# Editing a nanobody against a bacterial monooxygenase

The target is a bacterial antibiotic biosynthesis monooxygenase.

Target sequence: MEKLTVLAEMRARTGKESQLRSALLDLVGPTHAEEGCLDYDLHESLDEKGLFWFYENWTSAEALEKHLGSAHLQALPAKLEGLLDGPVRIIRCRRLHAPKSSGGSAGR

Starting nanobody, numbered sequentially along the chain: EVQLVESGGGLVQAGGSLRLSCAASGSISLIFSMGWYRQAPGKQRVVVASINALGFADYSNSVKGRFTISRDNAKNTVYLQMNSLKPEDTAVYYCWLLDLLGNEYWGQGTQVTVSS

Every structure and effect described here comes from computational prediction, not measurement.

## 1. Leu30→Tyr/Leu100→Ile

Could Leu30→Tyr/Leu100→Ile boost the nanobody's affinity? Yes, predicted binding improves, and this candidate becomes the parent sequence.

The starting design has no reliable placement on the target. Now Tyr30 in CDR1 rests against the target's helical Glu65 and Leu68. Ile100 in CDR3 meets target Ala61, Leu64 and Glu65, and its backbone hydrogen-bonds to Arg92. Covering nonpolar helix surface plausibly helps, though neither edit can be credited separately.

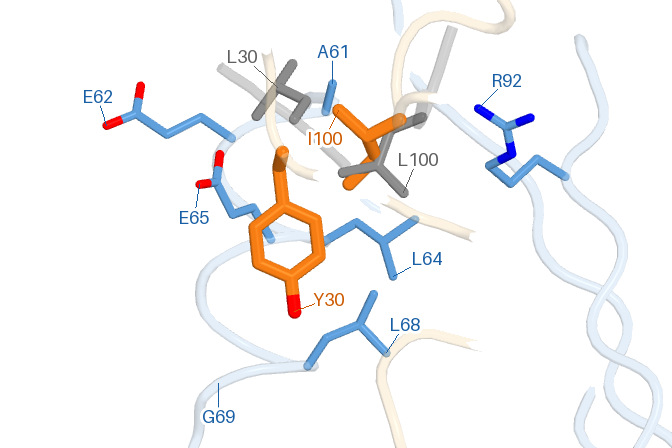
Leu30→Tyr/Leu100→Ile beside target Ala61, Leu64, Glu65, Leu68 and Arg92, with old side chains gray, new ones orange and target residues blue. Dashes in these pictures mark polar contacts in a single prediction; a bond that most other predictions lack is treated as absent in the text.

## 2. Tyr30→Trp/Ile100→Ser/Gly102→Tyr

Would Tyr30→Trp/Ile100→Ser/Gly102→Tyr compromise the binder's hold? Yes, severely, according to the prediction.

The candidate no longer docks convincingly. Serine lacks the hydrocarbon that Ile100 lays against the target helix, while the other edits add bulk near target Leu68 and Arg92. Any of these could be responsible.

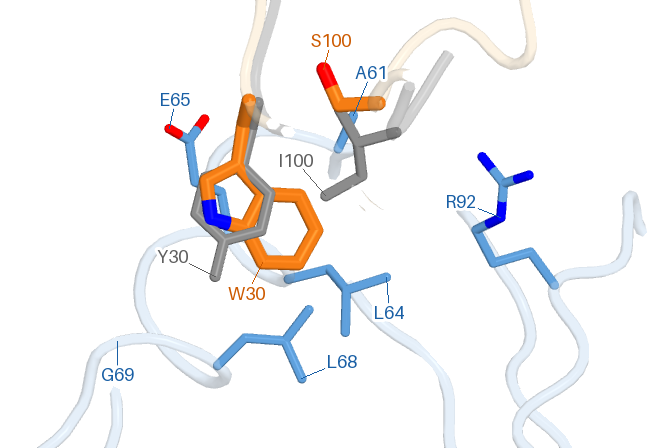
Tyr30→Trp and Ile100→Ser overlaid on the parent pose, near target Leu64, Glu65 and Leu68.

## 3. Asn52→Phe

Does Asn52→Phe favour binding or disfavour it? The model disfavours it.

Asn52 in CDR2 only grazes target Val88 and Ile90. A phenyl ring might seem suited to these greasy neighbours, yet in this parent sequence it leaves the binding mode uncertain. The contacts do not explain why.

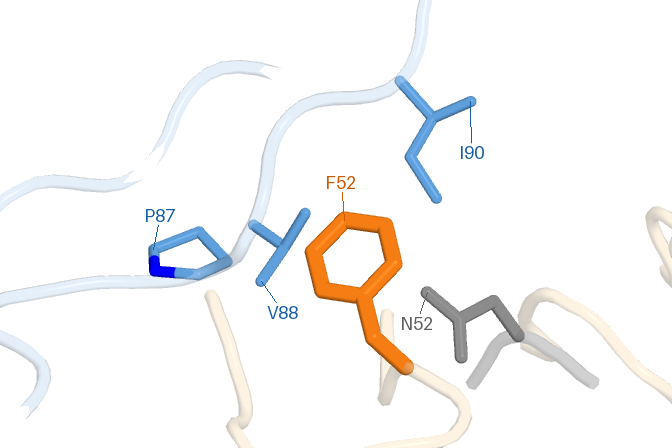
Asn52→Phe near target Pro87, Val88 and Ile90.

## 4. Phe32→Asp

Does the Phe32→Asp candidate outperform the parent sequence? No, it is predicted to fall far short.

Phe32 in CDR1 lies against target Leu68, Ile90 and Arg92, bridging helix and strand. With aspartate, no dependable complex emerges. A carboxylate could attract arginine, but it is probably a poor substitute for a ring covering leucine and isoleucine.

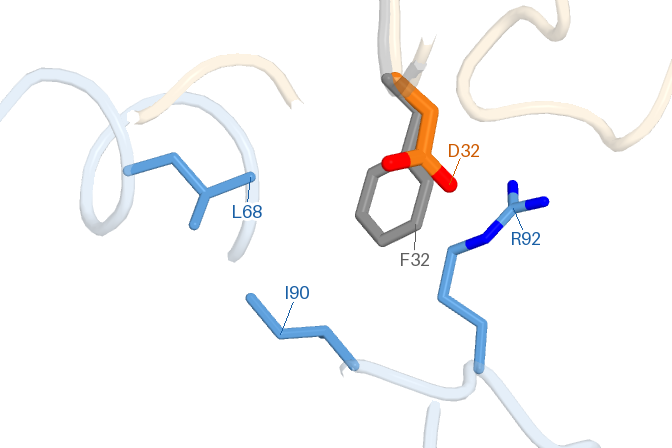
Phe32→Asp overlaid on the parent pose, with target Leu68, Ile90 and Arg92.

## 5. Leu98→Asp

Does Leu98→Asp hurt binding? No, it greatly improves predicted binding and joins the parent sequence.

Leu98 only brushes target Arg92, whereas Asp98 forms a salt bridge with it. The binder's Leu101 also gains contact with target Leu4. Pairing opposite charges probably helps anchor CDR3 against the strand.

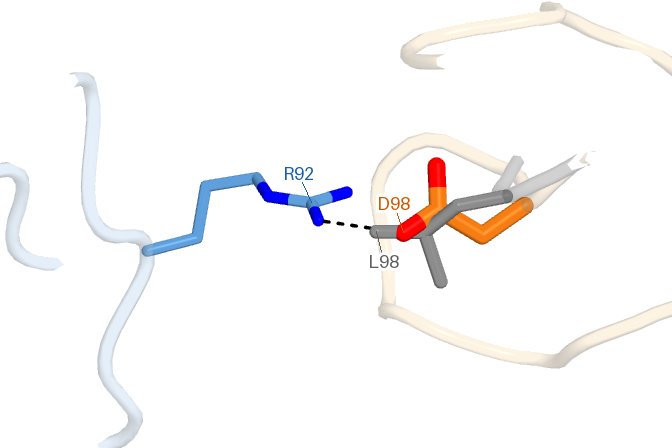
Leu98→Asp beside target Arg92.

## 6. Phe32→Gln/Ala57→Trp

Could Phe32→Gln/Ala57→Trp strengthen binding? No, a large loss is predicted.

The model cannot place this candidate with confidence. Polar glutamine replaces the ring that covers target Leu68 and Ile90, which may repeat the problem seen with aspartate. But tryptophan also adds considerable bulk where Ala57 skims target Pro87, so the cause remains open.

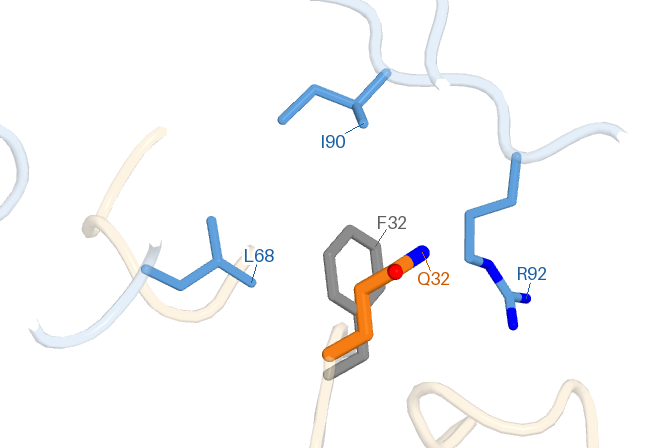
Phe32→Gln among target Leu68, Ile90 and Arg92.

## 7. Tyr30→Gly/Asp58→Tyr/Asp99→Ser

Would Tyr30→Gly/Asp58→Tyr/Asp99→Ser loosen the binder's grip? Yes, the modelled grip weakens.

Gly30 hydrogen-bonds through its backbone to target Glu65 but gives up tyrosine's packing against Glu65 and Leu68. Tyr58 loses aspartate's contact with target Pro87, while Ser99 keeps the backbone bond to target Arg92. Lost packing is a plausible cause.

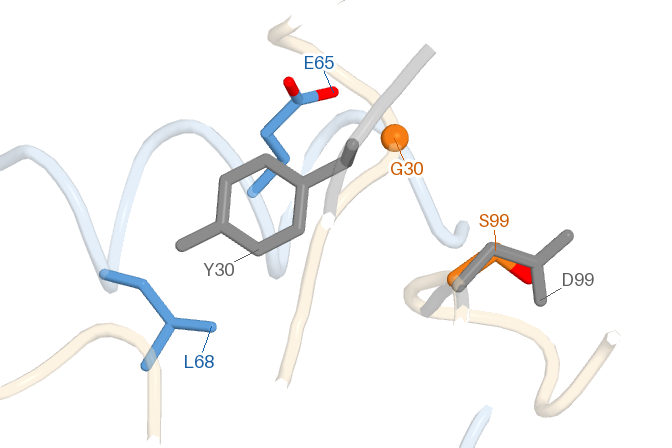
Tyr30→Gly and Asp99→Ser, with target Glu65 and Leu68.

## 8. Phe56→Glu/Ile100→Pro/Gly102→Leu

Does Phe56→Glu/Ile100→Pro/Gly102→Leu work for binding or against it? Strongly against it, in the prediction.

The docking becomes unreliable, and there are several suspects. Glutamate brings charge to the target's hydrophobic Pro77, Leu84 and Val88, previously covered by Phe56. Proline restricts the backbone and removes its amide hydrogen where Ile100 bonds to target Arg92. Leu102 adds bulk nearby.

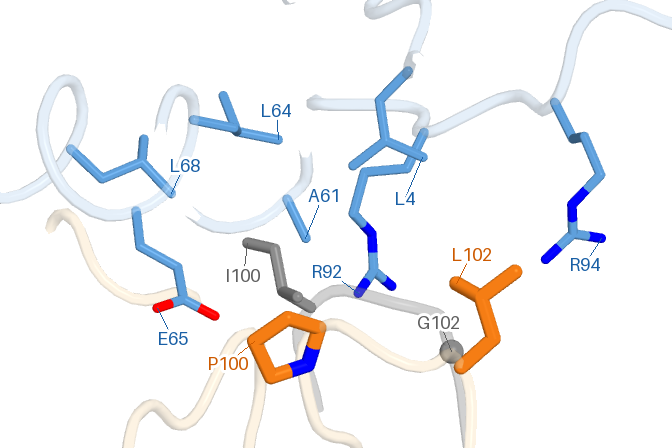
Ile100→Pro and Gly102→Leu overlaid on the parent pose, near target Leu64, Glu65 and Arg92.

## 9. Leu54→Phe

Does the Leu54→Phe candidate bind better than the parent sequence? No, its computed binding is much worse.

Leu54 touches target Leu68 and Leu73. Phe54 keeps both and also reaches Ile90, so the contacts do not account for the drop. Touching more of the target does not guarantee a better interface.

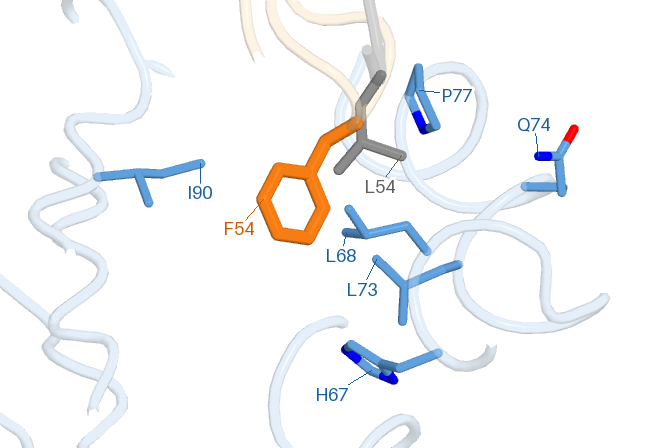
Leu54→Phe near target Leu68, Leu73 and Ile90.

## 10. Ser29→Gly/Phe56→Tyr/Asp58→Gln

Would binding suffer with Ser29→Gly/Phe56→Tyr/Asp58→Gln? No, it is expected to improve, and all three edits carry forward.

Tyr56 preserves the aromatic contact with target Pro77, Leu84 and Val88, and adds Pro87. Gln58 only skims target Pro87 and Arg89, where Asp58 sat against Pro87. Gly29 drops serine's faint contact with target Glu65. Broader coverage by tyrosine may help, but its effect is not isolated.

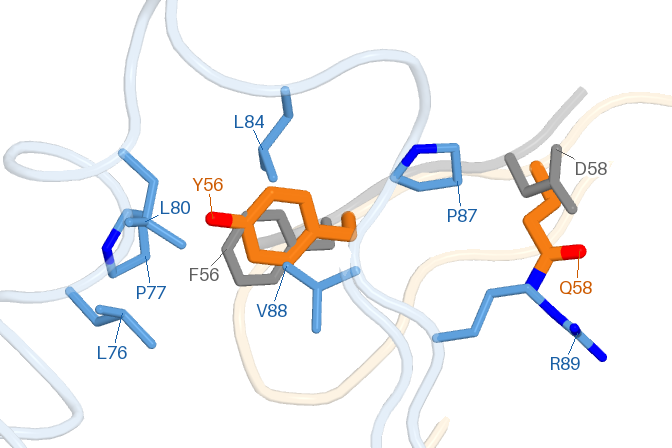
Phe56→Tyr and Asp58→Gln near target Pro77, Leu84, Pro87, Val88 and Arg89.

## 11. Tyr30→Lys/Asn52→Gln

Could Tyr30→Lys/Asn52→Gln raise affinity? No, predicted affinity falls sharply.

Lys30 still touches target Glu65, but forms no salt bridge and loses Leu68. Lengthening binder residue 52 shifts its hydrogen bond from the backbone of target Val88 to that of Ile90. Either the missing ring or the shifted bond could be costly.

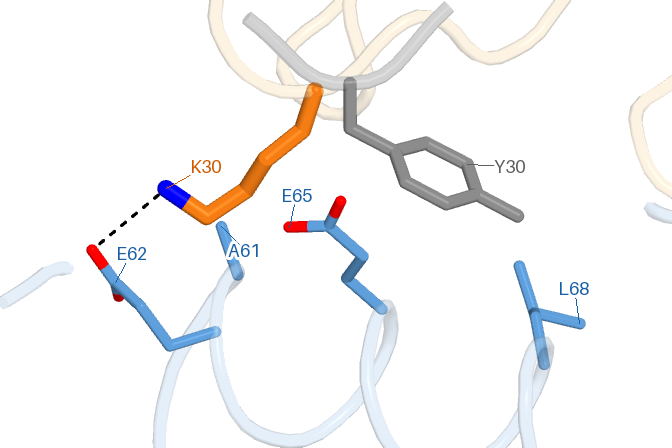
Tyr30→Lys beside target Ala61, Glu62, Glu65 and Leu68.

## 12. Leu54→Phe/Gln58→Glu/Leu101→Asn

Would Leu54→Phe/Gln58→Glu/Leu101→Asn weaken the hold on the target? Yes, the predicted hold is far weaker.

No trustworthy arrangement remains. Phe54 enlarges a side chain facing target Leu73 and Ile90, Glu58 adds charge near target Pro87 and Arg89, and Asn101 puts a polar group where leucine covers target Leu4 and Ala61. Their effects cannot be separated.

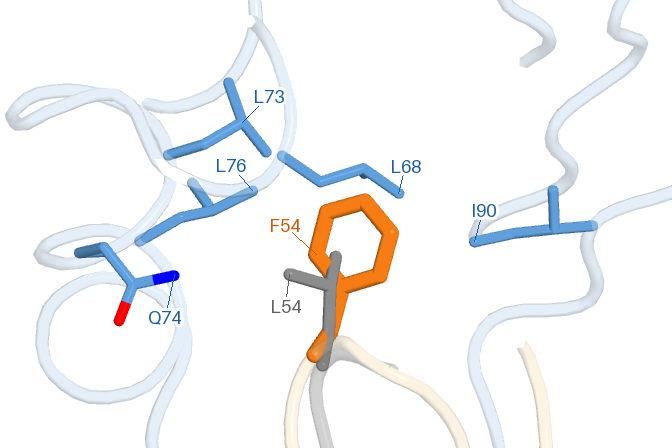
Leu54→Phe with target Leu68, Leu73 and Ile90.

## 13. Leu54→Ile/Asp98→Arg

Does Leu54→Ile/Asp98→Arg help or hinder binding? It is predicted to hinder it badly.

Arg98 replaces the salt-bridge partner of target Arg92 with another positive charge, and the candidate loses its well-defined placement. Repulsion is a reasonable inference, although Ile54 also changes the shape presented to target Leu73 and Ile90.

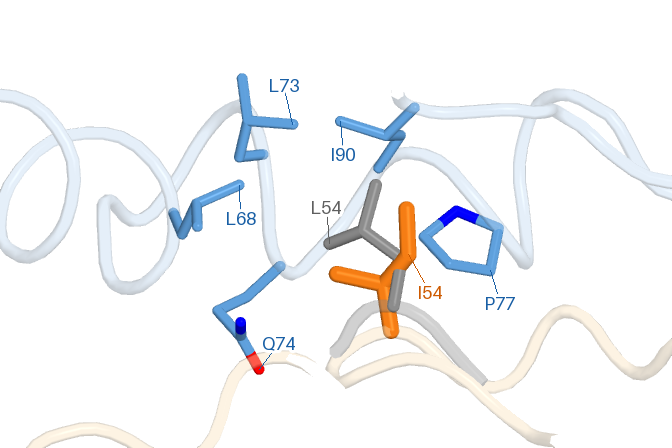
Leu54→Ile overlaid on the parent pose, near target Leu68, Leu73 and Ile90.

## 14. Asn52→Phe

Does Asn52→Phe improve on the current parent sequence? No, the candidate underperforms in the model.

Phe52 trades a hydrogen bond to the backbone of target Val88 for packing against Leu68 and Ile90. Meanwhile, binder Leu54 loses target Ile90, and binder Tyr56 loses target Leu84 and Pro87. The ring seems to settle in at its neighbours' expense.

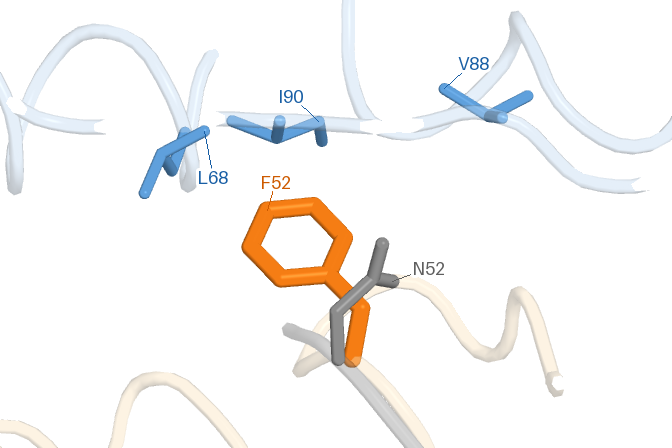
Asn52→Phe beside target Leu68, Val88 and Ile90.

## 15. Leu101→Tyr

Is Leu101→Tyr harmful to binding? Yes, predicted binding suffers.

Leu101 touches both Leu4 and Ala61 on the target, while tyrosine keeps only Ala61. The smaller aliphatic side chain probably fits this spot better than a long, flat ring.

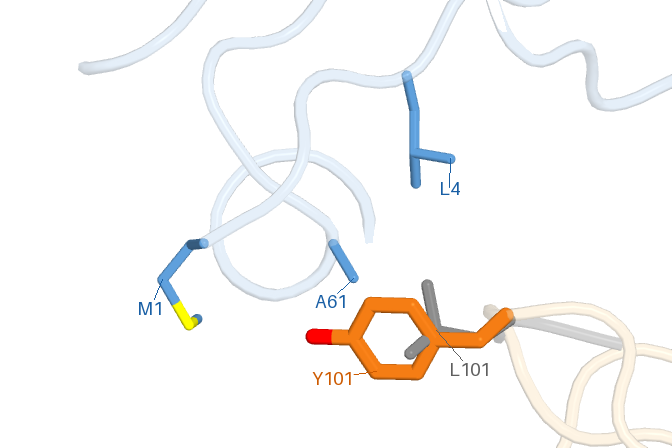
Leu101→Tyr near target Met1, Leu4 and Ala61.

## 16. Asn52→Phe/Leu54→Phe/Asp99→Glu

Could Asn52→Phe/Leu54→Phe/Asp99→Glu boost binding? Yes, modelled binding improves, making this the new parent sequence.

Phe52 exchanges asparagine's hydrogen bond for packing against target Val88 and Ile90. Phe54 keeps target Leu73 and Ile90 and adds Leu68 and Pro77. Glu99 retains the backbone bond to target Arg92. Elsewhere, binder Tyr30 leaves target Leu68 and gains Ala61 and Glu62, binder Ala53 picks up target Leu68, and binder Tyr56 loses target Pro87.

Each phenylalanine is unfavourable alone in earlier backgrounds. Together they may let the interface settle differently, although Glu99 could also contribute.

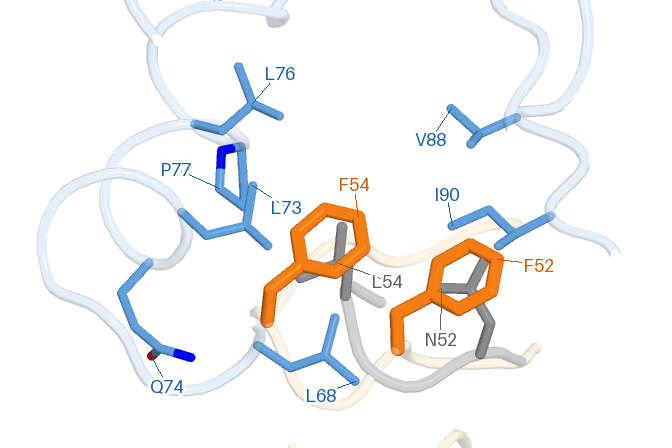
Asn52→Phe and Leu54→Phe among target Leu68, Leu73, Pro77, Val88 and Ile90.

## 17. Gly29→Ser

Would Gly29→Ser compromise the hold? Probably not: predicted binding stays about level, and the parent sequence keeps glycine.

Neither residue makes a lasting contact with the target, which fits the neutral result.

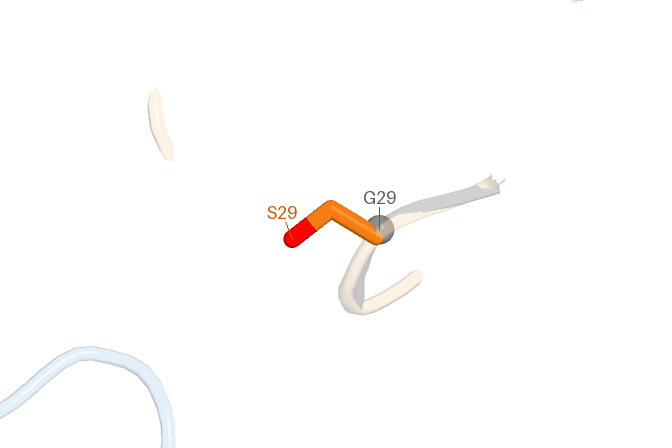
Gly29→Ser, with no target residue close enough to draw.

## What this target wants from a binder

Candidate 16 is the best overall, with far better predicted binding than the start. It carries Ser29→Gly/Leu30→Tyr/Asn52→Phe/Leu54→Phe/Phe56→Tyr/Asp58→Gln/Leu98→Asp/Asp99→Glu/Leu100→Ile.

Final sequence: EVQLVESGGGLVQAGGSLRLSCAASGSIGYIFSMGWYRQAPGKQRVVVASIFAFGYAQYSNSVKGRFTISRDNAKNTVYLQMNSLKPEDTAVYYCWLDEILGNEYWGQGTQVTVSS

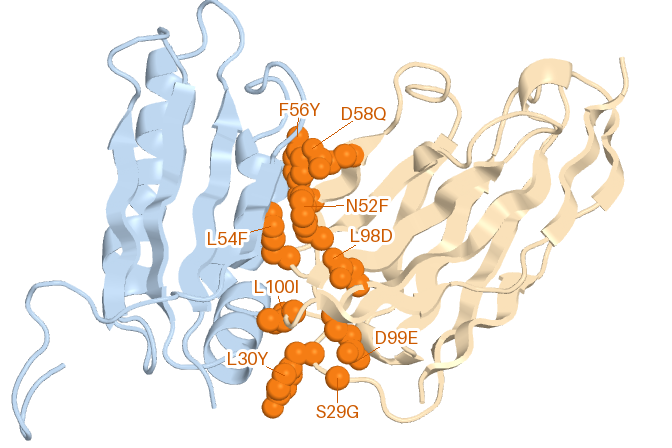
The final complex, with the target pale blue, the binder pale orange and side chains that differ from the start as orange spheres.

The predictions favour aromatic coverage of the target's largely hydrophobic helix and strand surface. Binder Tyr30 lies along the helix at target Glu65, Phe32 spans target Leu68, Ile90 and Arg92, and Tyr56 covers target Pro77, Leu80, Leu84 and Val88. Binder Phe52 and Phe54 extend this coverage, but are favoured only when introduced together, alongside Glu99.

In CDR3, the clearest preference is for aspartate at position 98, paired with target Arg92, which also hydrogen-bonds to the backbones of binder residues 99 and 100. Aliphatic side chains suit binder positions 100 and 101, against target Leu64 and Leu4 respectively.

The predictions argue against polar replacements for binder Phe32, tyrosine at 101, and a lone phenylalanine at 52 or 54. Less certainly, because these edits come in combinations, they also discourage glycine or lysine at 30, negative charge at 56, positive charge at 98, and serine or proline at 100.